Q: The target is acylphosphatase from Anaerococcus: MKRYHIIFKGRVQGVGFRFQVKILADRIGLTGSVRNLYDQSVEVYIQGNDNQLMRFFKGLENINFAIIESKNIFEVPLDEAETSFEIVY

The starting nanobody, numbered sequentially like the target, is: QLQLVESGGGLVQAGGSLRLSCTASGSLGNTGWFRQGPGKEREFVASIKWSDGSTYYVDSVKGRFTISRDNAKNTLYLQMNSLKSEDTAVYYCAARGLYDPSKKLHWGKGTRVTVSS

Backbone model:
């Protein structure tokens, strides 16, 4: 089990990115959150086993409409109480 | 410039159905539907990929809405069944041109769907 904090930059707001990230995460069974930040980036927390996380990162390549220009990924402590993936406003 | 025109919106009672259409001025790459309800941000509804026809739906519409396309007519559809008051929104078609290297996402002007109880 690992947990990542990810900041996505590019054309990632207003193009359905958060919703498609939630669909992907739910389909795999990952927990976490996604939200828009004031600087036009998108913040993701994502938690799962290595196979699930590999599938998530691969699946990001298939998200429609968004253009990801960079992603800054940091491993963070687990949230053992987390049970779902949610869009946070 | 790729142009998109939505049609098929209107007033419908809860439990009813509508079919939205989006006609493009040119060949379509990846396409989808978005909606904006009163006081809300525009949200993703559904998409369909050009390459393999795979479809994606937000959970709130899954099983009720069906996205489809007719490439010969440059037309995208959204069949909306079992409509709920929460589905009231302006519906927008979004698309990339099929061979557009800019990857620009083009938007229609929207068609209003009102679901009454």

A: All the structures and binding outcomes discussed here are computed predictions, and none is a measurement.

Q: What happens when the binder takes S47I, Y56E and K103N?

A: The design ranks worse than the starting sequence. Binder Ser47, at the edge of CDR2, originally hydrogen-bonds to target Asn64 and rests against Phe65. Binder Tyr56 lies against target Arg27, and Lys103, in CDR3, grazes target Ile67. Isoleucine cannot make serine's side-chain hydrogen bond, which may matter, but the mutant has no reliable pose to confirm this.

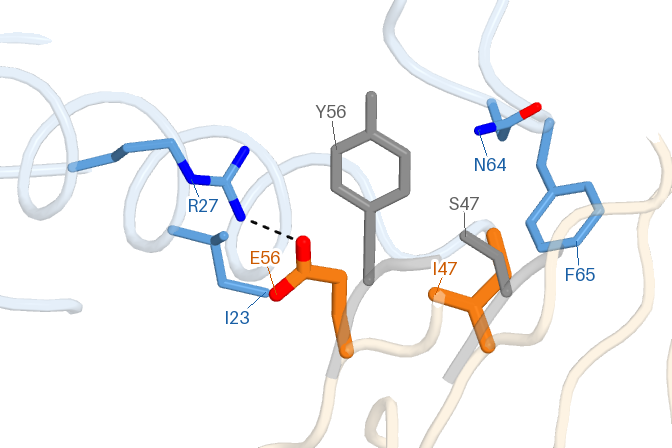
S47I and Y56E, with old side chains gray, new ones orange, and target Ile23, Arg27, Asn64 and Phe65 blue. In every panel, a dashed line is a polar contact in that particular model; some don't hold up in repeat predictions, and the text doesn't count them.

Q: What about Y56Q, K103M and L105W?

A: Predicted affinity falls sharply, so the starting nanobody remains the parent sequence. Binder Leu105, in CDR3, sits against target Phe65, and tryptophan may be too bulky there. The new complex is too uncertain to separate the three mutations.

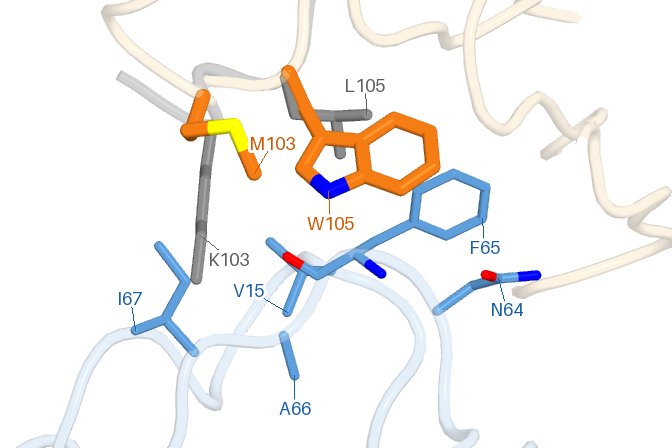
L105W and K103M laid onto the earlier pose, near target Val15, Phe65 and Ile67.

Q: How do T31S and R96Q fare?

A: This design is predicted to bind better and becomes the parent sequence. Binder position 31, in CDR1, brushes target Phe65 either way. In CDR3, Arg96 lies against that phenylalanine and hydrogen-bonds to its backbone, whereas Gln96 only grazes target Arg11. Meanwhile, binder Lys103 gains a backbone hydrogen bond to Arg11. Removing a positive charge near that arginine plausibly helps, although neither mutation is tested alone.

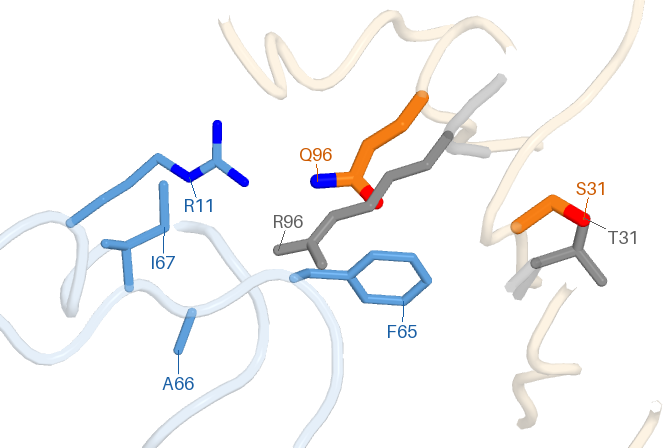
R96Q and T31S near target Arg11, Phe65 and Ile67.

Q: And if W50R and Q96E are added?

A: The ranking is about the same, and neither is kept. Binder position 50, in CDR2, makes no lasting contact as tryptophan or arginine. Glu96 forms a salt bridge with target Arg11, but the charge pairing brings no evident net gain.

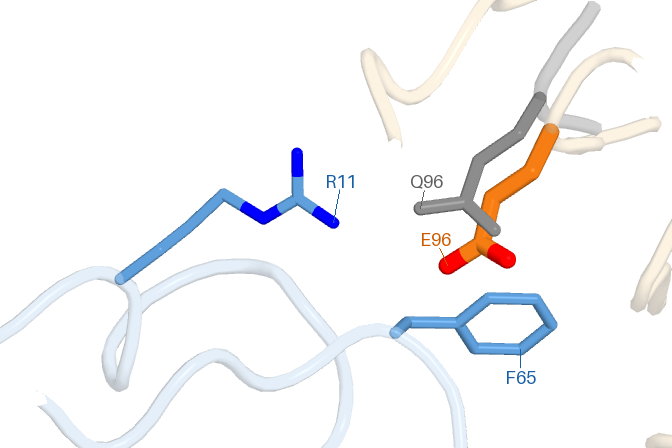
Q96E beside target Arg11 and Phe65.

Q: What do S47E and K103D do?

A: The design scores far below the parent sequence and cannot be placed reliably on the target. Glutamate puts a longer, charged side chain where binder Ser47 fits against target Asn64 and Phe65, probably a poor match. Asp103 might also disturb the contacts that Lys103 makes with target Arg11 and Ile67.

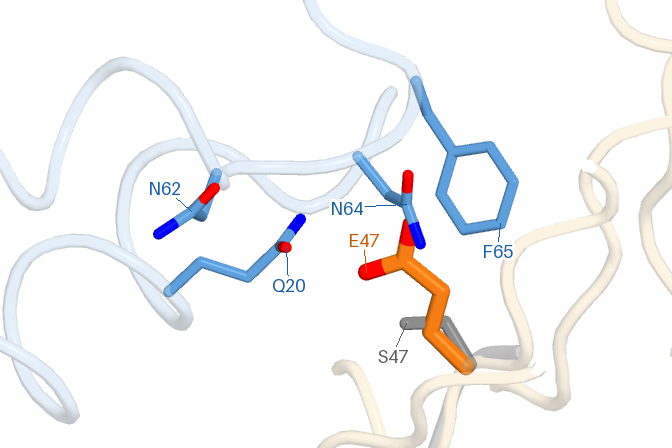
S47E laid onto the earlier pose, with target Asn64 and Phe65.

Q: How about P101G and K104E, both in CDR3?

A: Predicted binding is essentially unchanged, and the parent sequence stays. Binder position 101 has no stable contact before or after, and 104 only skims target Arg11 with either charge. Both seem peripheral to the interface.

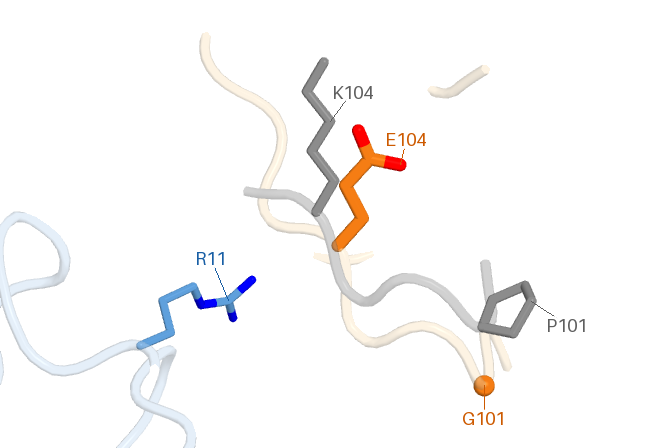
K104E and P101G with target Arg11.

Q: What comes of S31M with K49Y?

A: The design ranks far worse. Met31 touches target Phe65 as lightly as serine does. In CDR2, binder Lys49 lies against target Asn62 and Asn64; tyrosine keeps the Asn64 contact and hydrogen-bonds to the Asn62 backbone. Binder Gln96 also settles against target Phe65. These contacts do not explain the drop.

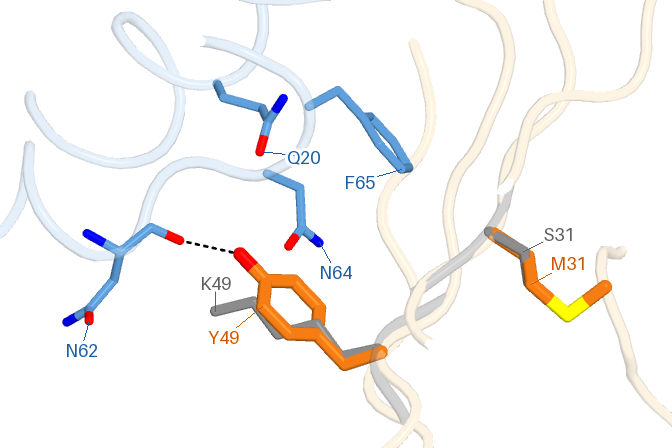
K49Y and S31M near target Asn62, Asn64 and Phe65, with the old binder laid onto the new pose.

Q: And S47Y with Y56F?

A: It underperforms in silico. Tyr47 preserves serine's hydrogen bond to target Asn64 and its packing against Asn64 and Phe65. However, Phe56 loses tyrosine's faint contact with target Asn62, and the binder's framework Phe44 loses target Gln20. A large ring at 47 may shift the neighbouring surfaces, though Y56F could contribute.

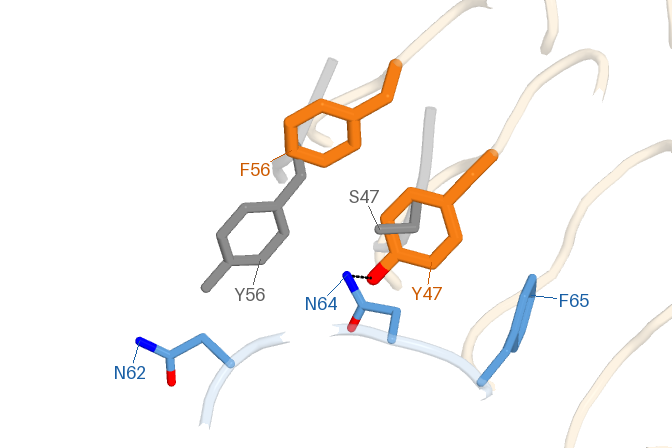
S47Y and Y56F with target Asn62, Asn64 and Phe65.

Q: Where do N30Y and L105S leave the binder?

A: It is predicted to bind far worse, and in a different pose. In the parent sequence, Asn30 in CDR1 grazes target Asn64 and Phe65, while Leu105 covers target Val15 and Phe65. Now Tyr30 lies against target Asn72 and Phe74, and Ser105 hydrogen-bonds to the backbone of target Glu75. Trading leucine for a small polar residue may remove a hydrophobic anchor at the original site.

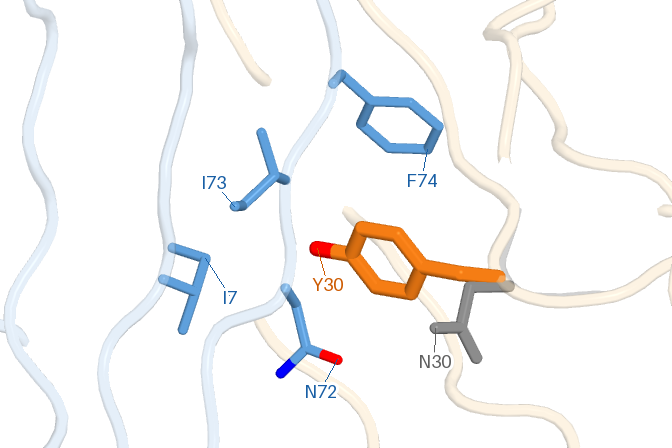
N30Y near target Asn72 and Phe74, with the old binder laid onto the new pose.

Q: What is the result of G32L, S47N and K49Q?

A: Predicted affinity falls steeply, and no dependable pose emerges. Binder Gly32 lies just within reach of target Phe65, so leucine may crowd that ring. The other two mutations alter the binder residues facing target Asn62 and Asn64, leaving the cause unresolved.

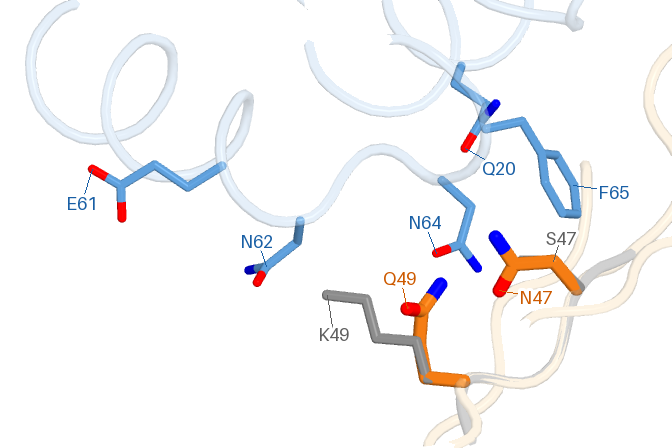
S47N and K49Q laid onto the earlier pose, near target Asn62, Asn64 and Phe65.

Q: How does the pair N30D and Q96D compare?

A: It scores level with the parent sequence and is not carried forward. Asp30 keeps asparagine's light contact with target Asn64 and Phe65, Asp96 forms a salt bridge with target Arg11, and binder Lys49 gains a hydrogen bond to target Asn64. As with Glu96, the new polar interactions may only repay the cost of shedding water.

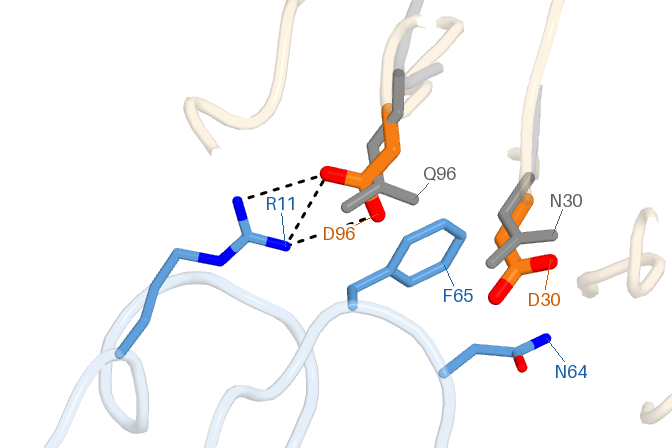
N30D and Q96D with target Arg11, Asn64 and Phe65.

Q: What about K49H, K104W and L105Q?

A: This design ranks far worse, and its placement is uncertain. Glutamine puts a polar amide where binder Leu105 meets the hydrophobic target Val15 and Phe65, and histidine may not follow lysine's path along target Asn62 and Asn64. Either seems a likelier cause than the mutation at peripheral position 104.

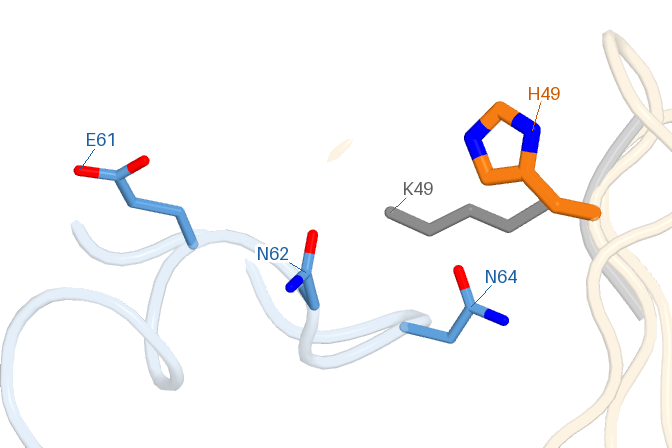
K49H laid onto the earlier pose, beside target Glu61, Asn62 and Asn64.

Q: And S47H together with K49N?

A: The design falls far below the parent sequence in silico, with no trustworthy pose. Both original binder residues contact the target loop around Asn64. A bulkier side chain at 47 and a shorter one at 49 could each spoil that fit.

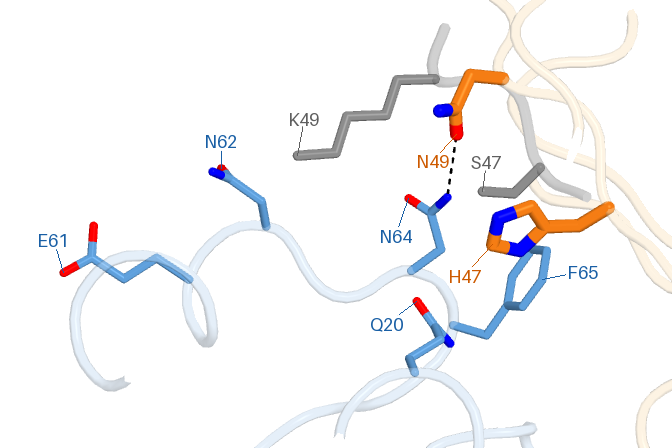
S47H and K49N near target Asn62, Asn64 and Phe65.

Q: What happens with N30L and S47T?

A: Predicted binding is far worse. Leu30 makes fuller contact with target Asn64 and Phe65 than asparagine does, but Thr47 keeps only Phe65 and loses the Asn64 hydrogen bond. In the binder framework, Arg42 gains a hydrogen bond to the target Gly14 backbone, while Phe34 and Phe44 lose target Gly16 and Gln20, respectively. Threonine's extra methyl group, the new leucine, or both may tilt the interface.

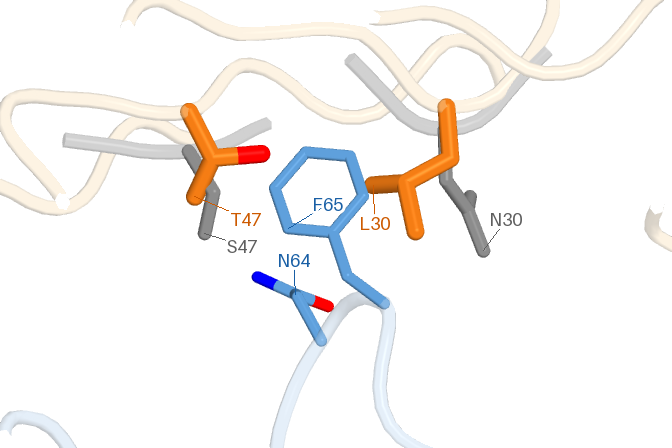
S47T and N30L beside target Asn64 and Phe65.

Q: How do W50R, Q96G and K104R rank?

A: About even with the parent sequence, which is retained. Arg50 finds no steady partner, Arg104 skims target Arg11 as lysine does, and Gly96 gives up glutamine's slight contact with it. Glutamine, glutamate, aspartate and glycine at binder position 96 all appear in similarly ranked designs, suggesting that this side chain contributes little.

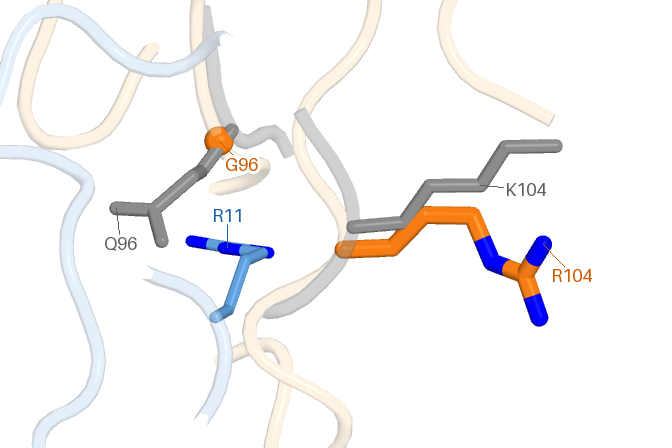
K104R and Q96G with target Arg11.

Q: What do G32L, S47T and L105H give?

A: A design that scores far below the parent sequence and lacks a reliable pose. Binder Gly32, Ser47 and Leu105 all border target Phe65. Added bulk at the first two and polarity at the third probably disrupt the ring's surroundings, though their shares cannot be separated.

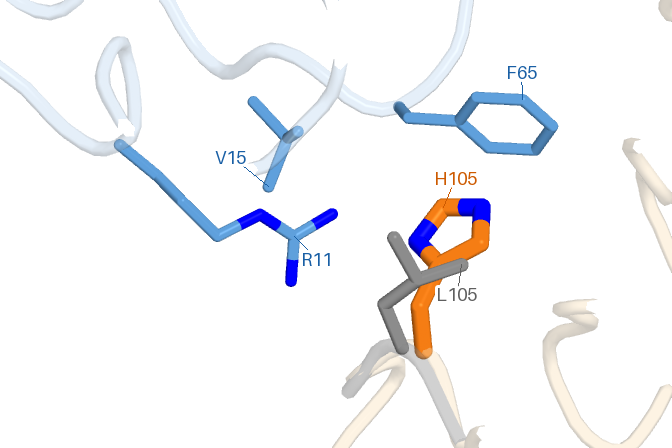
L105H laid onto the earlier pose, near target Arg11, Val15 and Phe65.

Q: And I48T with K49R?

A: Predicted affinity rises, and both join T31S and R96Q in the parent sequence. Binder position 48 only brushes target Asn64 either way. Arg49 still lies against target Asn62 and adds a hydrogen bond to its backbone, while giving up lysine's packing against Asn64. Arginine's long reach and hydrogen-bond donors suit a backbone carbonyl. Yet Tyr49 also bonds to that backbone in a much lower-ranked design, so the bond alone is no guarantee, and Thr48 may contribute.

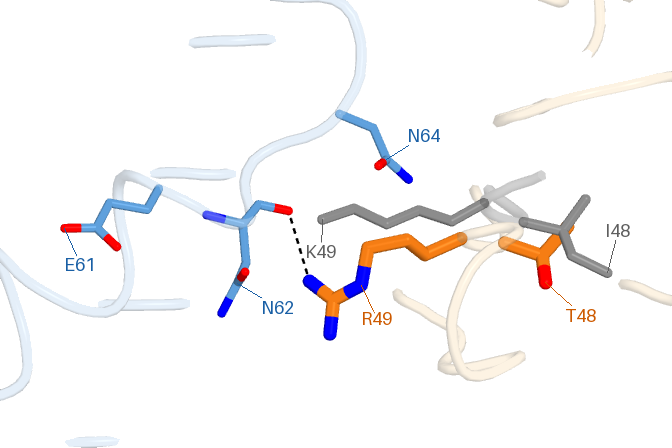
K49R and I48T beside target Glu61, Asn62 and Asn64.

Q: What follows from G32E and R49K?

A: The design ranks far worse than the new parent sequence, and its pose is unresolved. The reversion removes the arginine that bonds to target Asn62, but earlier parent sequences dock with lysine there. That casts more suspicion on Glu32, which adds bulk and charge beside target Phe65.

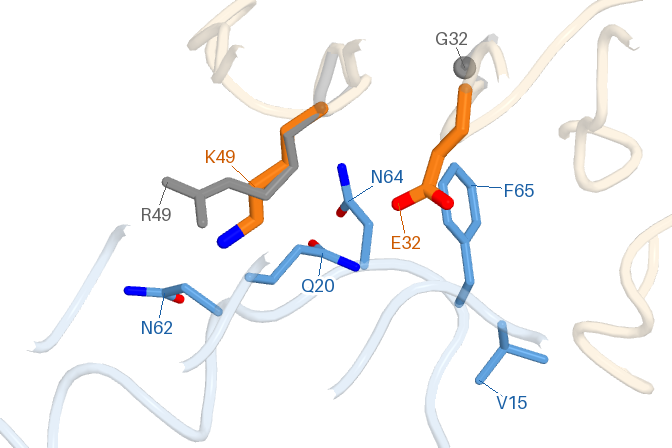
R49K and G32E laid onto the earlier pose, near target Asn62, Asn64 and Phe65.

Q: How do W50R, Y56V and K104Q fare?

A: The design outperforms the parent sequence in silico, and all three are kept. Binder Tyr56, just past CDR2, only grazes target Arg27 and Asn62 in the parent sequence, whereas valine nestles against Ile23 on a target helix. Binder Glu41 also gains a hydrogen bond to target Tyr89. Position 50 still has no stable contact, and 104 still skims target Arg11. The hydrophobic pairing of valine with isoleucine is the likeliest explanation, though no design isolates it.

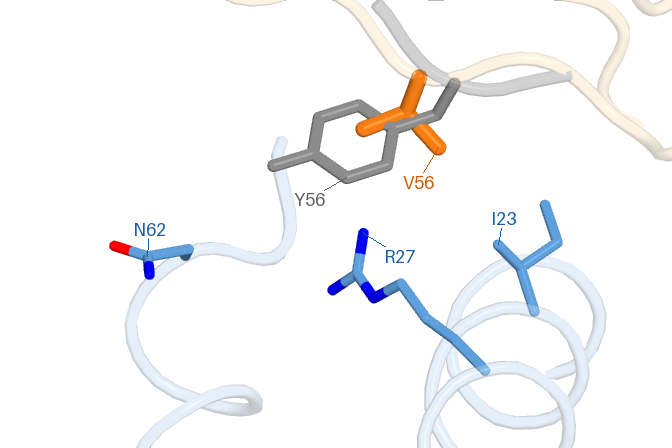
Y56V with target Ile23, Arg27 and Asn62.

Q: Which design is best overall?

A: That one, which ranks far better than the start and has a confidently predicted interface. It carries T31S, I48T, K49R, W50R, Y56V, R96Q and K104Q: QLQLVESGGGLVQAGGSLRLSCTASGSLGNSGWFRQGPGKEREFVASTRRSDGSTVYVDSVKGRFTISRDNAKNTLYLQMNSLKSEDTAVYYCAAQGLYDPSKQLHWGKGTRVTVSS

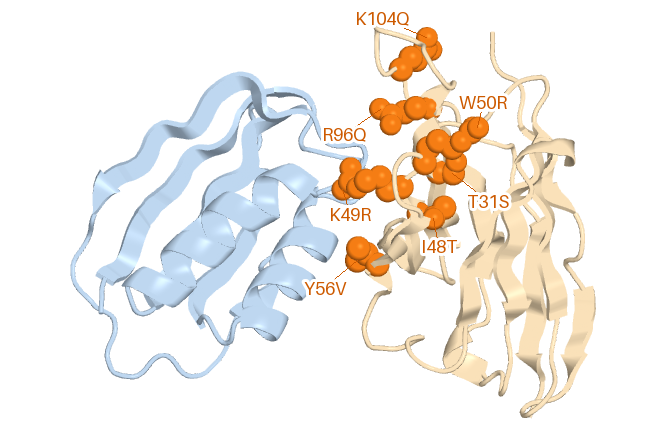
The whole final complex, with the target pale blue, the binder pale orange and side chains that differ from the start as orange spheres.

Q: What does this target want from a binder?

A: The predictions favor a close fit around the target loop holding Asn64 and Phe65. Hydrophobic binder Phe34 and Leu105 cover target Val15 and Phe65, while binder Asn30, Ser47 and Arg49 hydrogen-bond to target Asn64, with Arg49 also reaching the Asn62 backbone. Along the target helix, the binder's aromatic Phe44 meets Phe19, Gln20 and Ile23, and its compact Val56 meets Ile23. Binder Glu41 pairs with target Arg18 and bonds to Tyr89. Positions 34, 41 and 44 are never mutated, so their importance rests on modelled contacts alone.

The predictions also favor keeping the binder's tiny Gly32, small polar Ser47 and aliphatic Leu105. Every design replacing one of them ranks worse, although always alongside other mutations. They argue against bulk at 32 or 47, polar or oversized residues at 105, and perhaps arginine at 96. Binder positions 50, 101 and 104 appear tolerant, and a salt bridge from 96 to target Arg11 brings no clear predicted gain.